Client: My target is the carboxypeptidase regulatory-like domain-containing protein from Escherichia coli: MSVVVSGTLKTPDGAVVSGAHITLTALTVSPDALSGTSASAVTTASGYYGMTMEPGEYAVSVSVKGKNSVYGRIRIEGTESSVTLNMLLRRSLVEVSIP

My starting nanobody is: QVQLVESGGGLVQAGDSLTLSCAASGRTSSTIAMGWFRQHPGKEREFVASIMWGDGSPYYADSVKGRFTISRDDVKNMVYLQMNSLKPEDTAVYYCAAARAFYLGSSEANYKYWGQGTQVTVSS

How does it sit?

Consultant: Numbering each chain sequentially, the binder's CDR1 lies against target Gly50, Met51 and Thr52, and its CDR2 against Thr44, Ser46, Tyr48 and Tyr49. CDR3 makes backbone hydrogen bonds with target Val42 and Thr52, both in strands, and a salt bridge with Glu54. All structures and outcomes here are model predictions, so experiments might differ.

Client: Is predicted binding enhanced by Tyr103→Asn in CDR3?

Consultant: No, diminished. Tyrosine only grazes target Ser40 and Val42, yet with asparagine the binder has no reliable placement. A small polar side chain may cover this strand poorly.

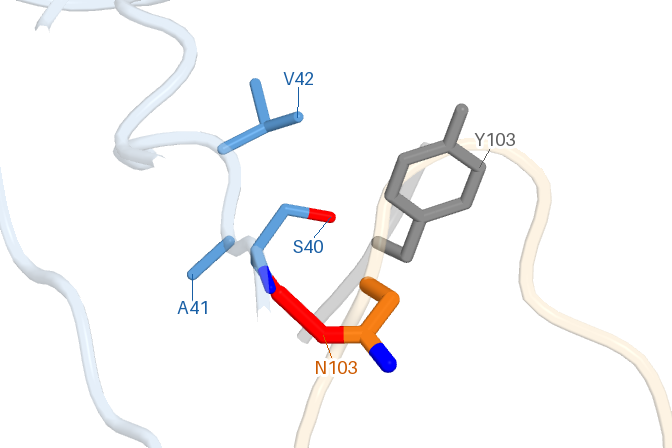
Tyr103→Asn near target Ser40, Ala41 and Val42, with the old side chain gray, the new one orange and target residues blue. Here and below, any dashes link polar atoms that lie close in one sampled model; the description keeps to bonds found in a majority of the models.

Client: Does Ser29→Trp in CDR1 push predicted affinity up or down?

Consultant: Down. Serine brushes target Val4 and Thr52, and with tryptophan the binding arrangement becomes uncertain. Such faint contacts don't explain the loss.

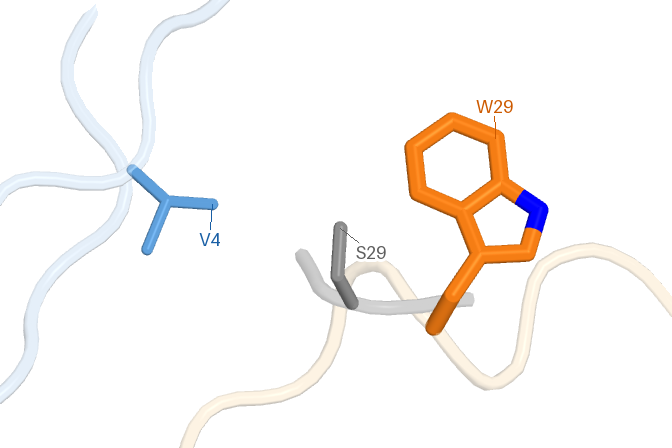
Ser29→Trp near target Val4, overlaid on the earlier pose.

Client: Is the binder improved by Ser30→Ile, also in CDR1?

Consultant: It appears not; predicted binding worsens. Serine rests on target Thr52, with a hydrogen bond involving backbone. Isoleucine yields no dependable pose, perhaps because its branched bulk crowds that close approach.

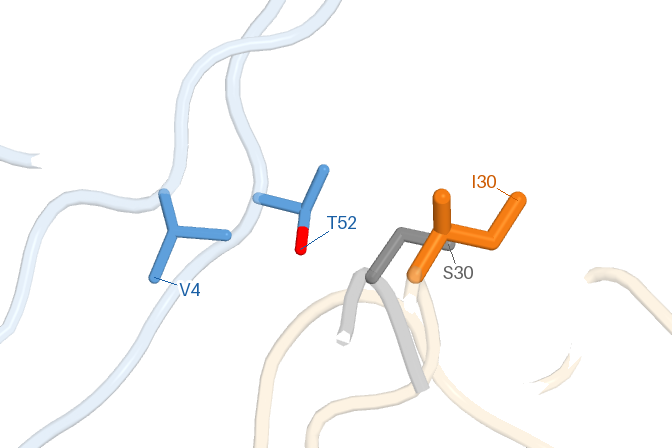
Ser30→Ile near target Val4 and Thr52.

Client: Assume Met52→Val in CDR2. Is binding predicted to drop?

Consultant: No, it's predicted to rise, and this design becomes the baseline. Valine keeps methionine's packing on target Thr44 and Tyr48 but gives up Tyr49. Binder Arg100 gains another backbone hydrogen bond to target Thr52, and binder Tyr103 settles onto Val42. The shorter side chain may let CDR3 seat more closely.

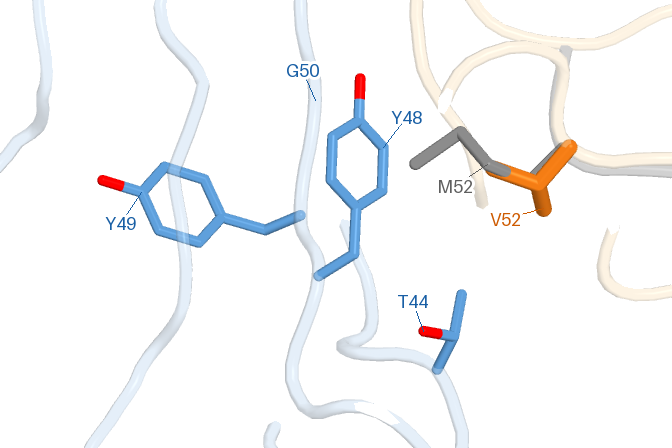
Met52→Val near target Thr44, Tyr48, Tyr49 and Gly50.

Client: Would you expect Ser29→Trp with Tyr103→Ile to help engage the target?

Consultant: No, they should hinder engagement severely. In the baseline, Ser29 skims target Val4, while Tyr103 covers His21, Ser40, Ala41 and Val42. The new design has no credible pose. Losing the ring's coverage could matter, but neither substitution is isolated here.

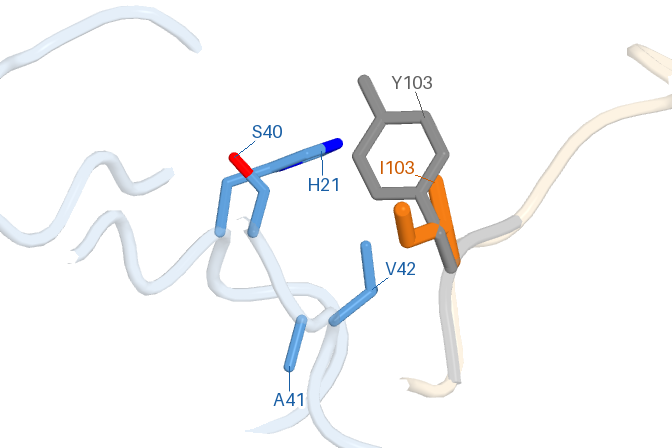
Tyr103→Ile near target His21, Ser40, Ala41 and Val42.

Client: Is it true that Ser29→Glu with Asp55→Gly would leave binding unaffected?

Consultant: No, predicted binding drops sharply, with no clear docking position. Ser29 hardly meets the target, but Asp55 in CDR2 hydrogen-bonds to target Thr44 and Ser46 and lies against Tyr48. Glycine has no side chain to accept those bonds, making it the likelier cause.

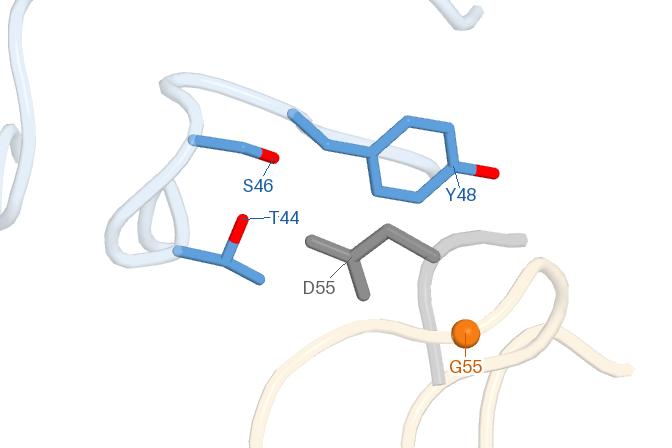
Asp55→Gly near target Thr44, Ser46 and Tyr48, overlaid on the earlier pose.

Client: Is predicted binding enhanced by Arg100→Tyr, Ala101→Leu and Tyr103→Ala in CDR3?

Consultant: No, greatly diminished. Arg100 bonds to target Thr52 and pairs with Glu54, Ala101 sits on Met51, and Tyr103 covers the strand around Ser40. The design cannot be placed reliably, and crowding near Met51 or lost coverage are both possible reasons.

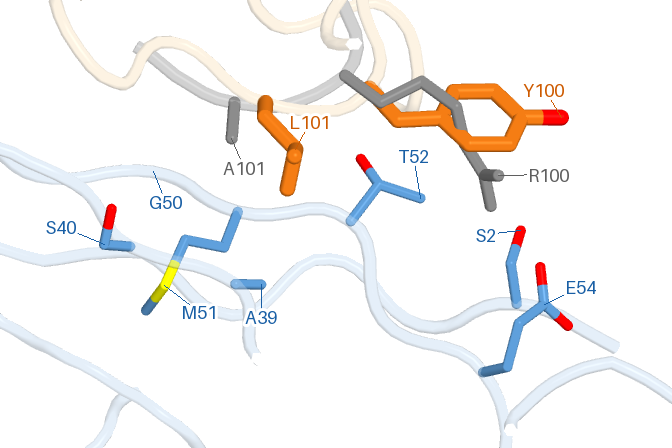
Arg100→Tyr and Ala101→Leu near target Met51, Thr52 and Glu54.

Client: What is your opinion of Ile32→Ala with Val52→Thr: affinity up or down?

Consultant: Far down, in the prediction. Ile32 in CDR1 packs against target Gly50 and Met51, and Val52 against Thr44 and Tyr48. Alanine shrinks one nonpolar contact and threonine puts a hydroxyl into the other. Either might explain why no convincing pose remains.

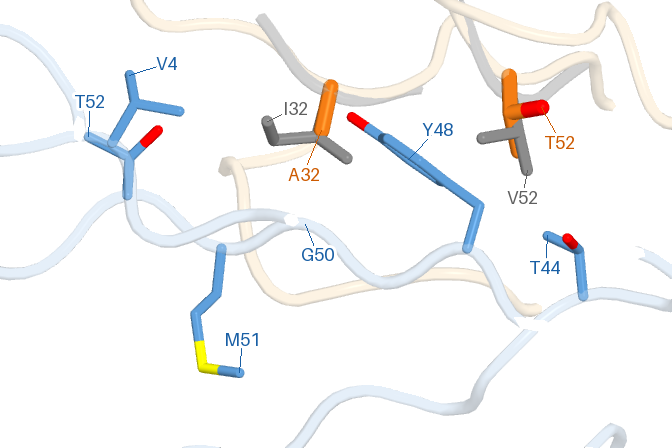
Ile32→Ala and Val52→Thr near target Thr44, Tyr48, Gly50 and Met51, overlaid on the earlier pose.

Client: Is the binder improved by Asp55→His alone?

Consultant: It appears not; predicted binding worsens greatly and the pose becomes doubtful. Aspartate's compact carboxylate suits the hydroxyls of target Thr44 and Ser46. The larger, mostly neutral histidine probably cannot reproduce that geometry beside Tyr48.

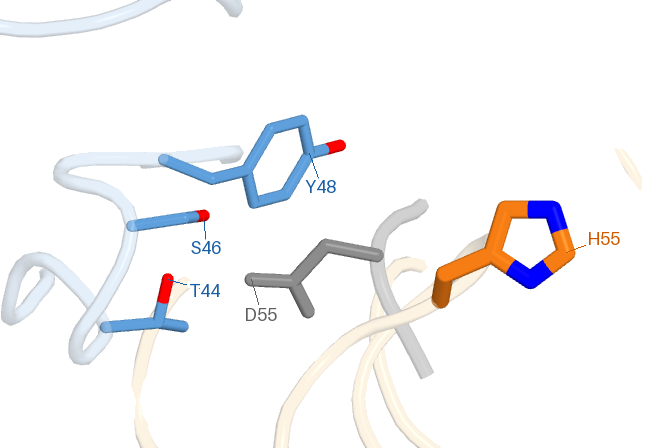
Asp55→His near target Thr44, Ser46 and Tyr48, overlaid on the earlier pose.

Client: Assume Ser29→Trp, Pro58→Thr and Leu104→Pro together. Is binding predicted to drop?

Consultant: No, it's predicted to rise, so all three enter the baseline. Tryptophan lies on target Ser2 and Val4, reaching further than serine. Proline keeps leucine's contact with Val42 and may stiffen CDR3, while CDR2 position 58 stays off the target. Binder Ser57 leaves Thr44, and Arg100 loses its extra bond to Thr52. Since tryptophan hurt earlier designs, its value seems to depend on its companions.

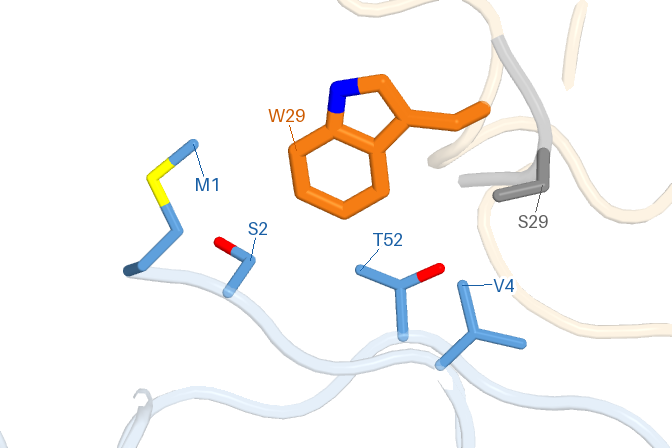
Ser29→Trp near target Met1, Ser2, Val4 and Thr52.

Client: Would you expect Thr31→Leu with Tyr103→Ile to help engagement?

Consultant: Yes, they should help, and both join the baseline. Neither residue at CDR1 position 31 contacts the target steadily. Isoleucine touches only target Ser40, where tyrosine also reached His21 and Val42. The contacts don't explain the gain, but the ring is evidently dispensable in this setting.

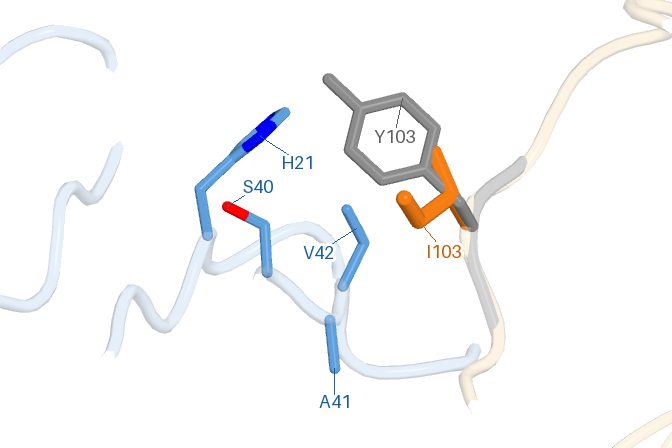
Tyr103→Ile near target His21, Ser40, Ala41 and Val42.

Client: Is it true that Lys112→Ala in CDR3 would leave binding unaffected?

Consultant: Yes, essentially unaffected in the prediction. Neither side chain has a lasting target contact, so the charge seems to matter little. The baseline keeps lysine.

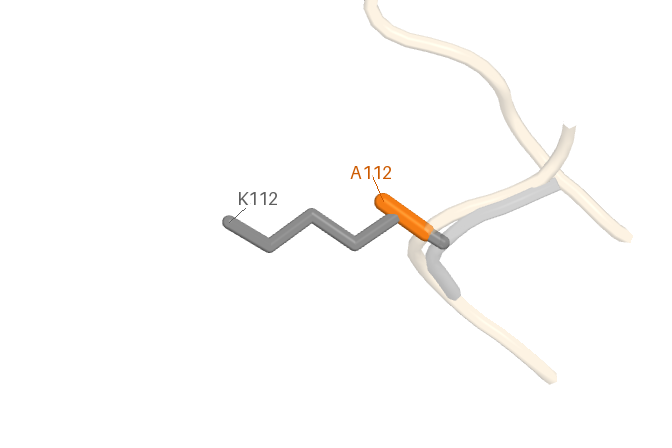
Lys112→Ala, with no target residue close enough to draw.

Client: Is predicted binding enhanced by Trp29→Asn, Ile32→His and Arg100→Tyr?

Consultant: No, heavily diminished, leaving no trustworthy pose. Polar residues replace the packing on target Ser2 and Val4 and on Gly50 and Met51, while tyrosine cannot form the salt bridge to Glu54. Their separate effects are unknown.

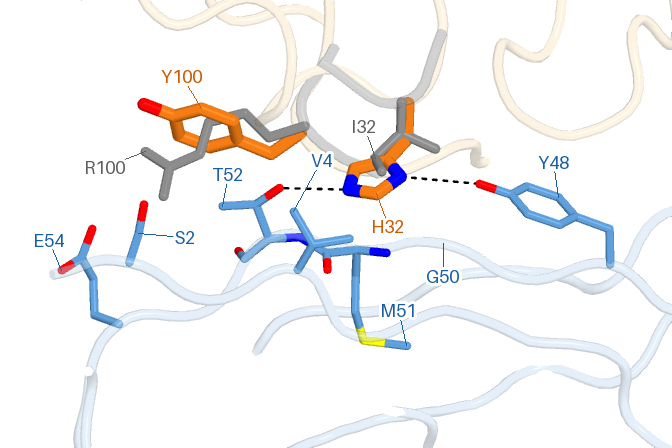
Ile32→His and Arg100→Tyr near target Gly50, Met51, Thr52 and Glu54.

Client: Do Arg27→Pro, Trp29→Glu and Asp55→Asn push predicted affinity up or down?

Consultant: Steeply down, and the placement is unresolved. Arg27 in CDR1 only brushes target Met1 and Ser2. Glutamate puts a charge where tryptophan covered Val4, and asparagine removes the charge facing Thr44 and Ser46. That fits a preference for aspartate at 55 without isolating it.

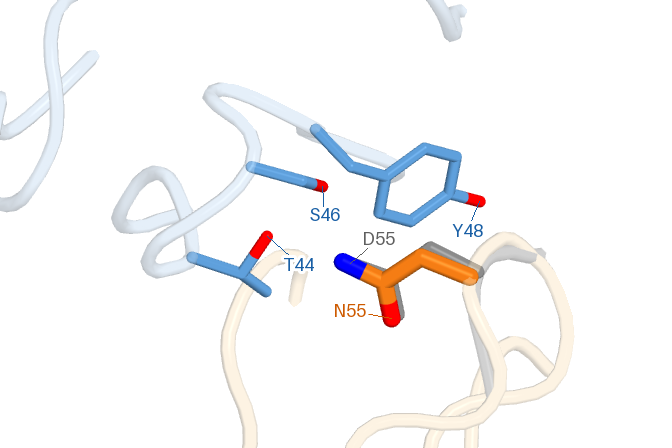
Asp55→Asn near target Thr44, Ser46 and Tyr48, overlaid on the earlier pose.

Client: Is the binder improved by Trp53→Leu in CDR2 with Ser106→Gly in CDR3?

Consultant: It appears so; predicted binding rises, making this the baseline. Neither position holds a steady target contact before or after, and binder Phe102 even loses a backbone hydrogen bond with target Gly50. An effect on loop shape is possible, but the contacts offer no explanation.

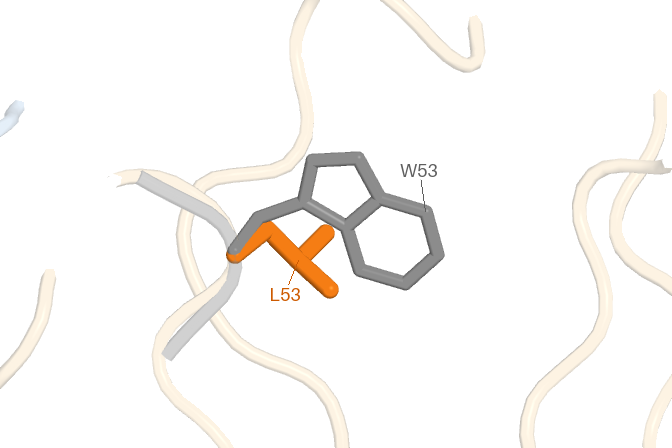
Trp53→Leu, with no target residue close enough to draw.

Client: Assume Phe102→Lys with Pro104→Gly in CDR3. Is binding predicted to drop?

Consultant: Yes, predicted to drop a long way. Phe102 pairs its backbone with target Val42 and packs on Thr44, while Pro104 rests on Val42. Trading these for a charge and a flexible glycine may loosen the loop, and no firm pose emerges.

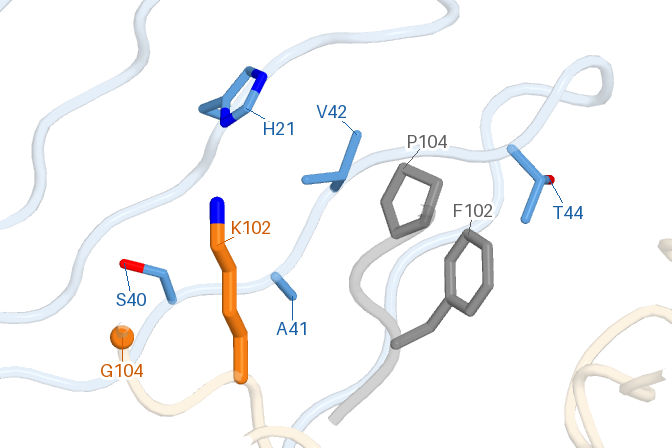
Phe102→Lys and Pro104→Gly near target Ser40, Val42 and Thr44, overlaid on the earlier pose.

Client: Would you expect Gly54→Ser, Tyr59→Phe and Ile103→Pro to help engagement?

Consultant: No, they should hinder it badly; the pose is no longer reliable. In CDR2, Gly54 grazes target Tyr48 and Tyr59 grazes Thr44, while Ile103 packs on Ser40. Proline might distort the backbone beside Phe102, or serine might disturb the CDR2 loop.

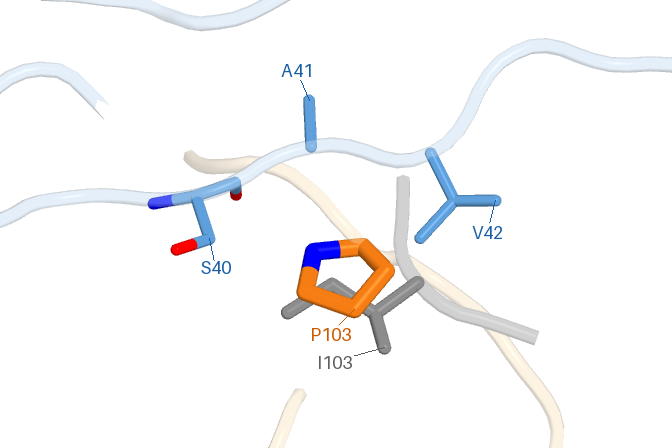
Ile103→Pro near target Ser40, Ala41 and Val42, overlaid on the earlier pose.

Client: Is it true that Arg100→Met would leave binding unaffected?

Consultant: Yes, predicted binding is about level, and the baseline keeps arginine. Methionine preserves the backbone pairing and packing with target Thr52. It gives up the hydrogen bond to Ser2 and the salt bridge to Glu54, and binder Ser30 stops packing on Thr52. This suggests that the backbone and long nonpolar stem matter more than the charge.

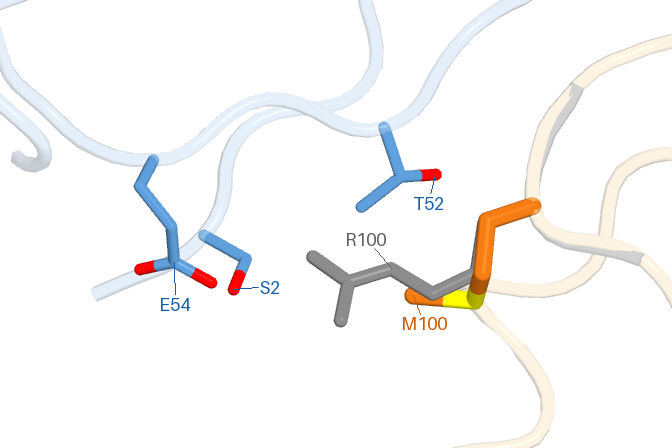
Arg100→Met near target Ser2, Thr52 and Glu54.

Client: Which design is best overall?

Consultant: The one carrying Ser29→Trp, Thr31→Leu, Met52→Val, Trp53→Leu, Pro58→Thr, Tyr103→Ile, Leu104→Pro and Ser106→Gly. It is predicted to bind far better than the start, with a confidently modelled interface: QVQLVESGGGLVQAGDSLTLSCAASGRTWSLIAMGWFRQHPGKEREFVASIVLGDGSTYYADSVKGRFTISRDDVKNMVYLQMNSLKPEDTAVYYCAAARAFIPGGSEANYKYWGQGTQVTVSS

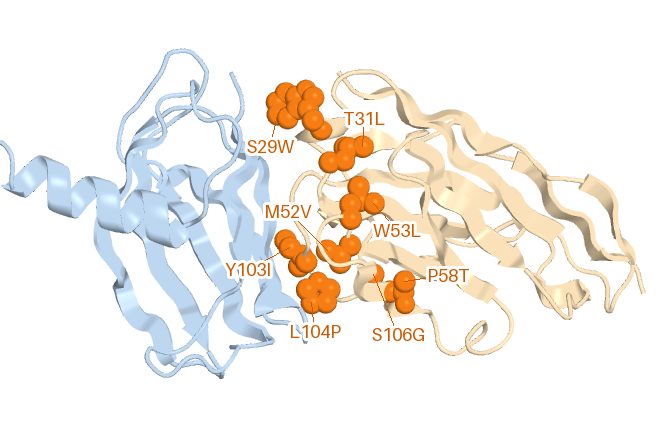
The final complex, with the target pale blue, the binder pale orange and side chains that differ from the start as orange spheres.

Client: What does this target want from a binder?

Consultant: The predictions favor backbone pairing with its strands, from binder position 100 to target Thr52 and from Phe102 to Val42, surrounded by nonpolar packing. That means Ile32 on target Gly50 and Met51, Ala101 on Met51, a compact Val52 on Thr44 and Tyr48, and Pro104 on Val42. Position 100 accepts a long, flexible arginine or methionine, so the salt bridge looks optional. The clearest polar preferences are binder Asp55, facing target Thr44 and Ser46, and a small Ser30 beside Thr52.

Binder Trp29 on target Ser2 and Val4, and Ile103 on Ser40, are favored only in the right combination. The predictions argue against replacing Asp55 or putting isoleucine at 30 or asparagine at 103. Less certainly, since those substitutions came in groups, they disfavor shrinking or adding polarity to the packing residues at 32, 52, 102 and 104.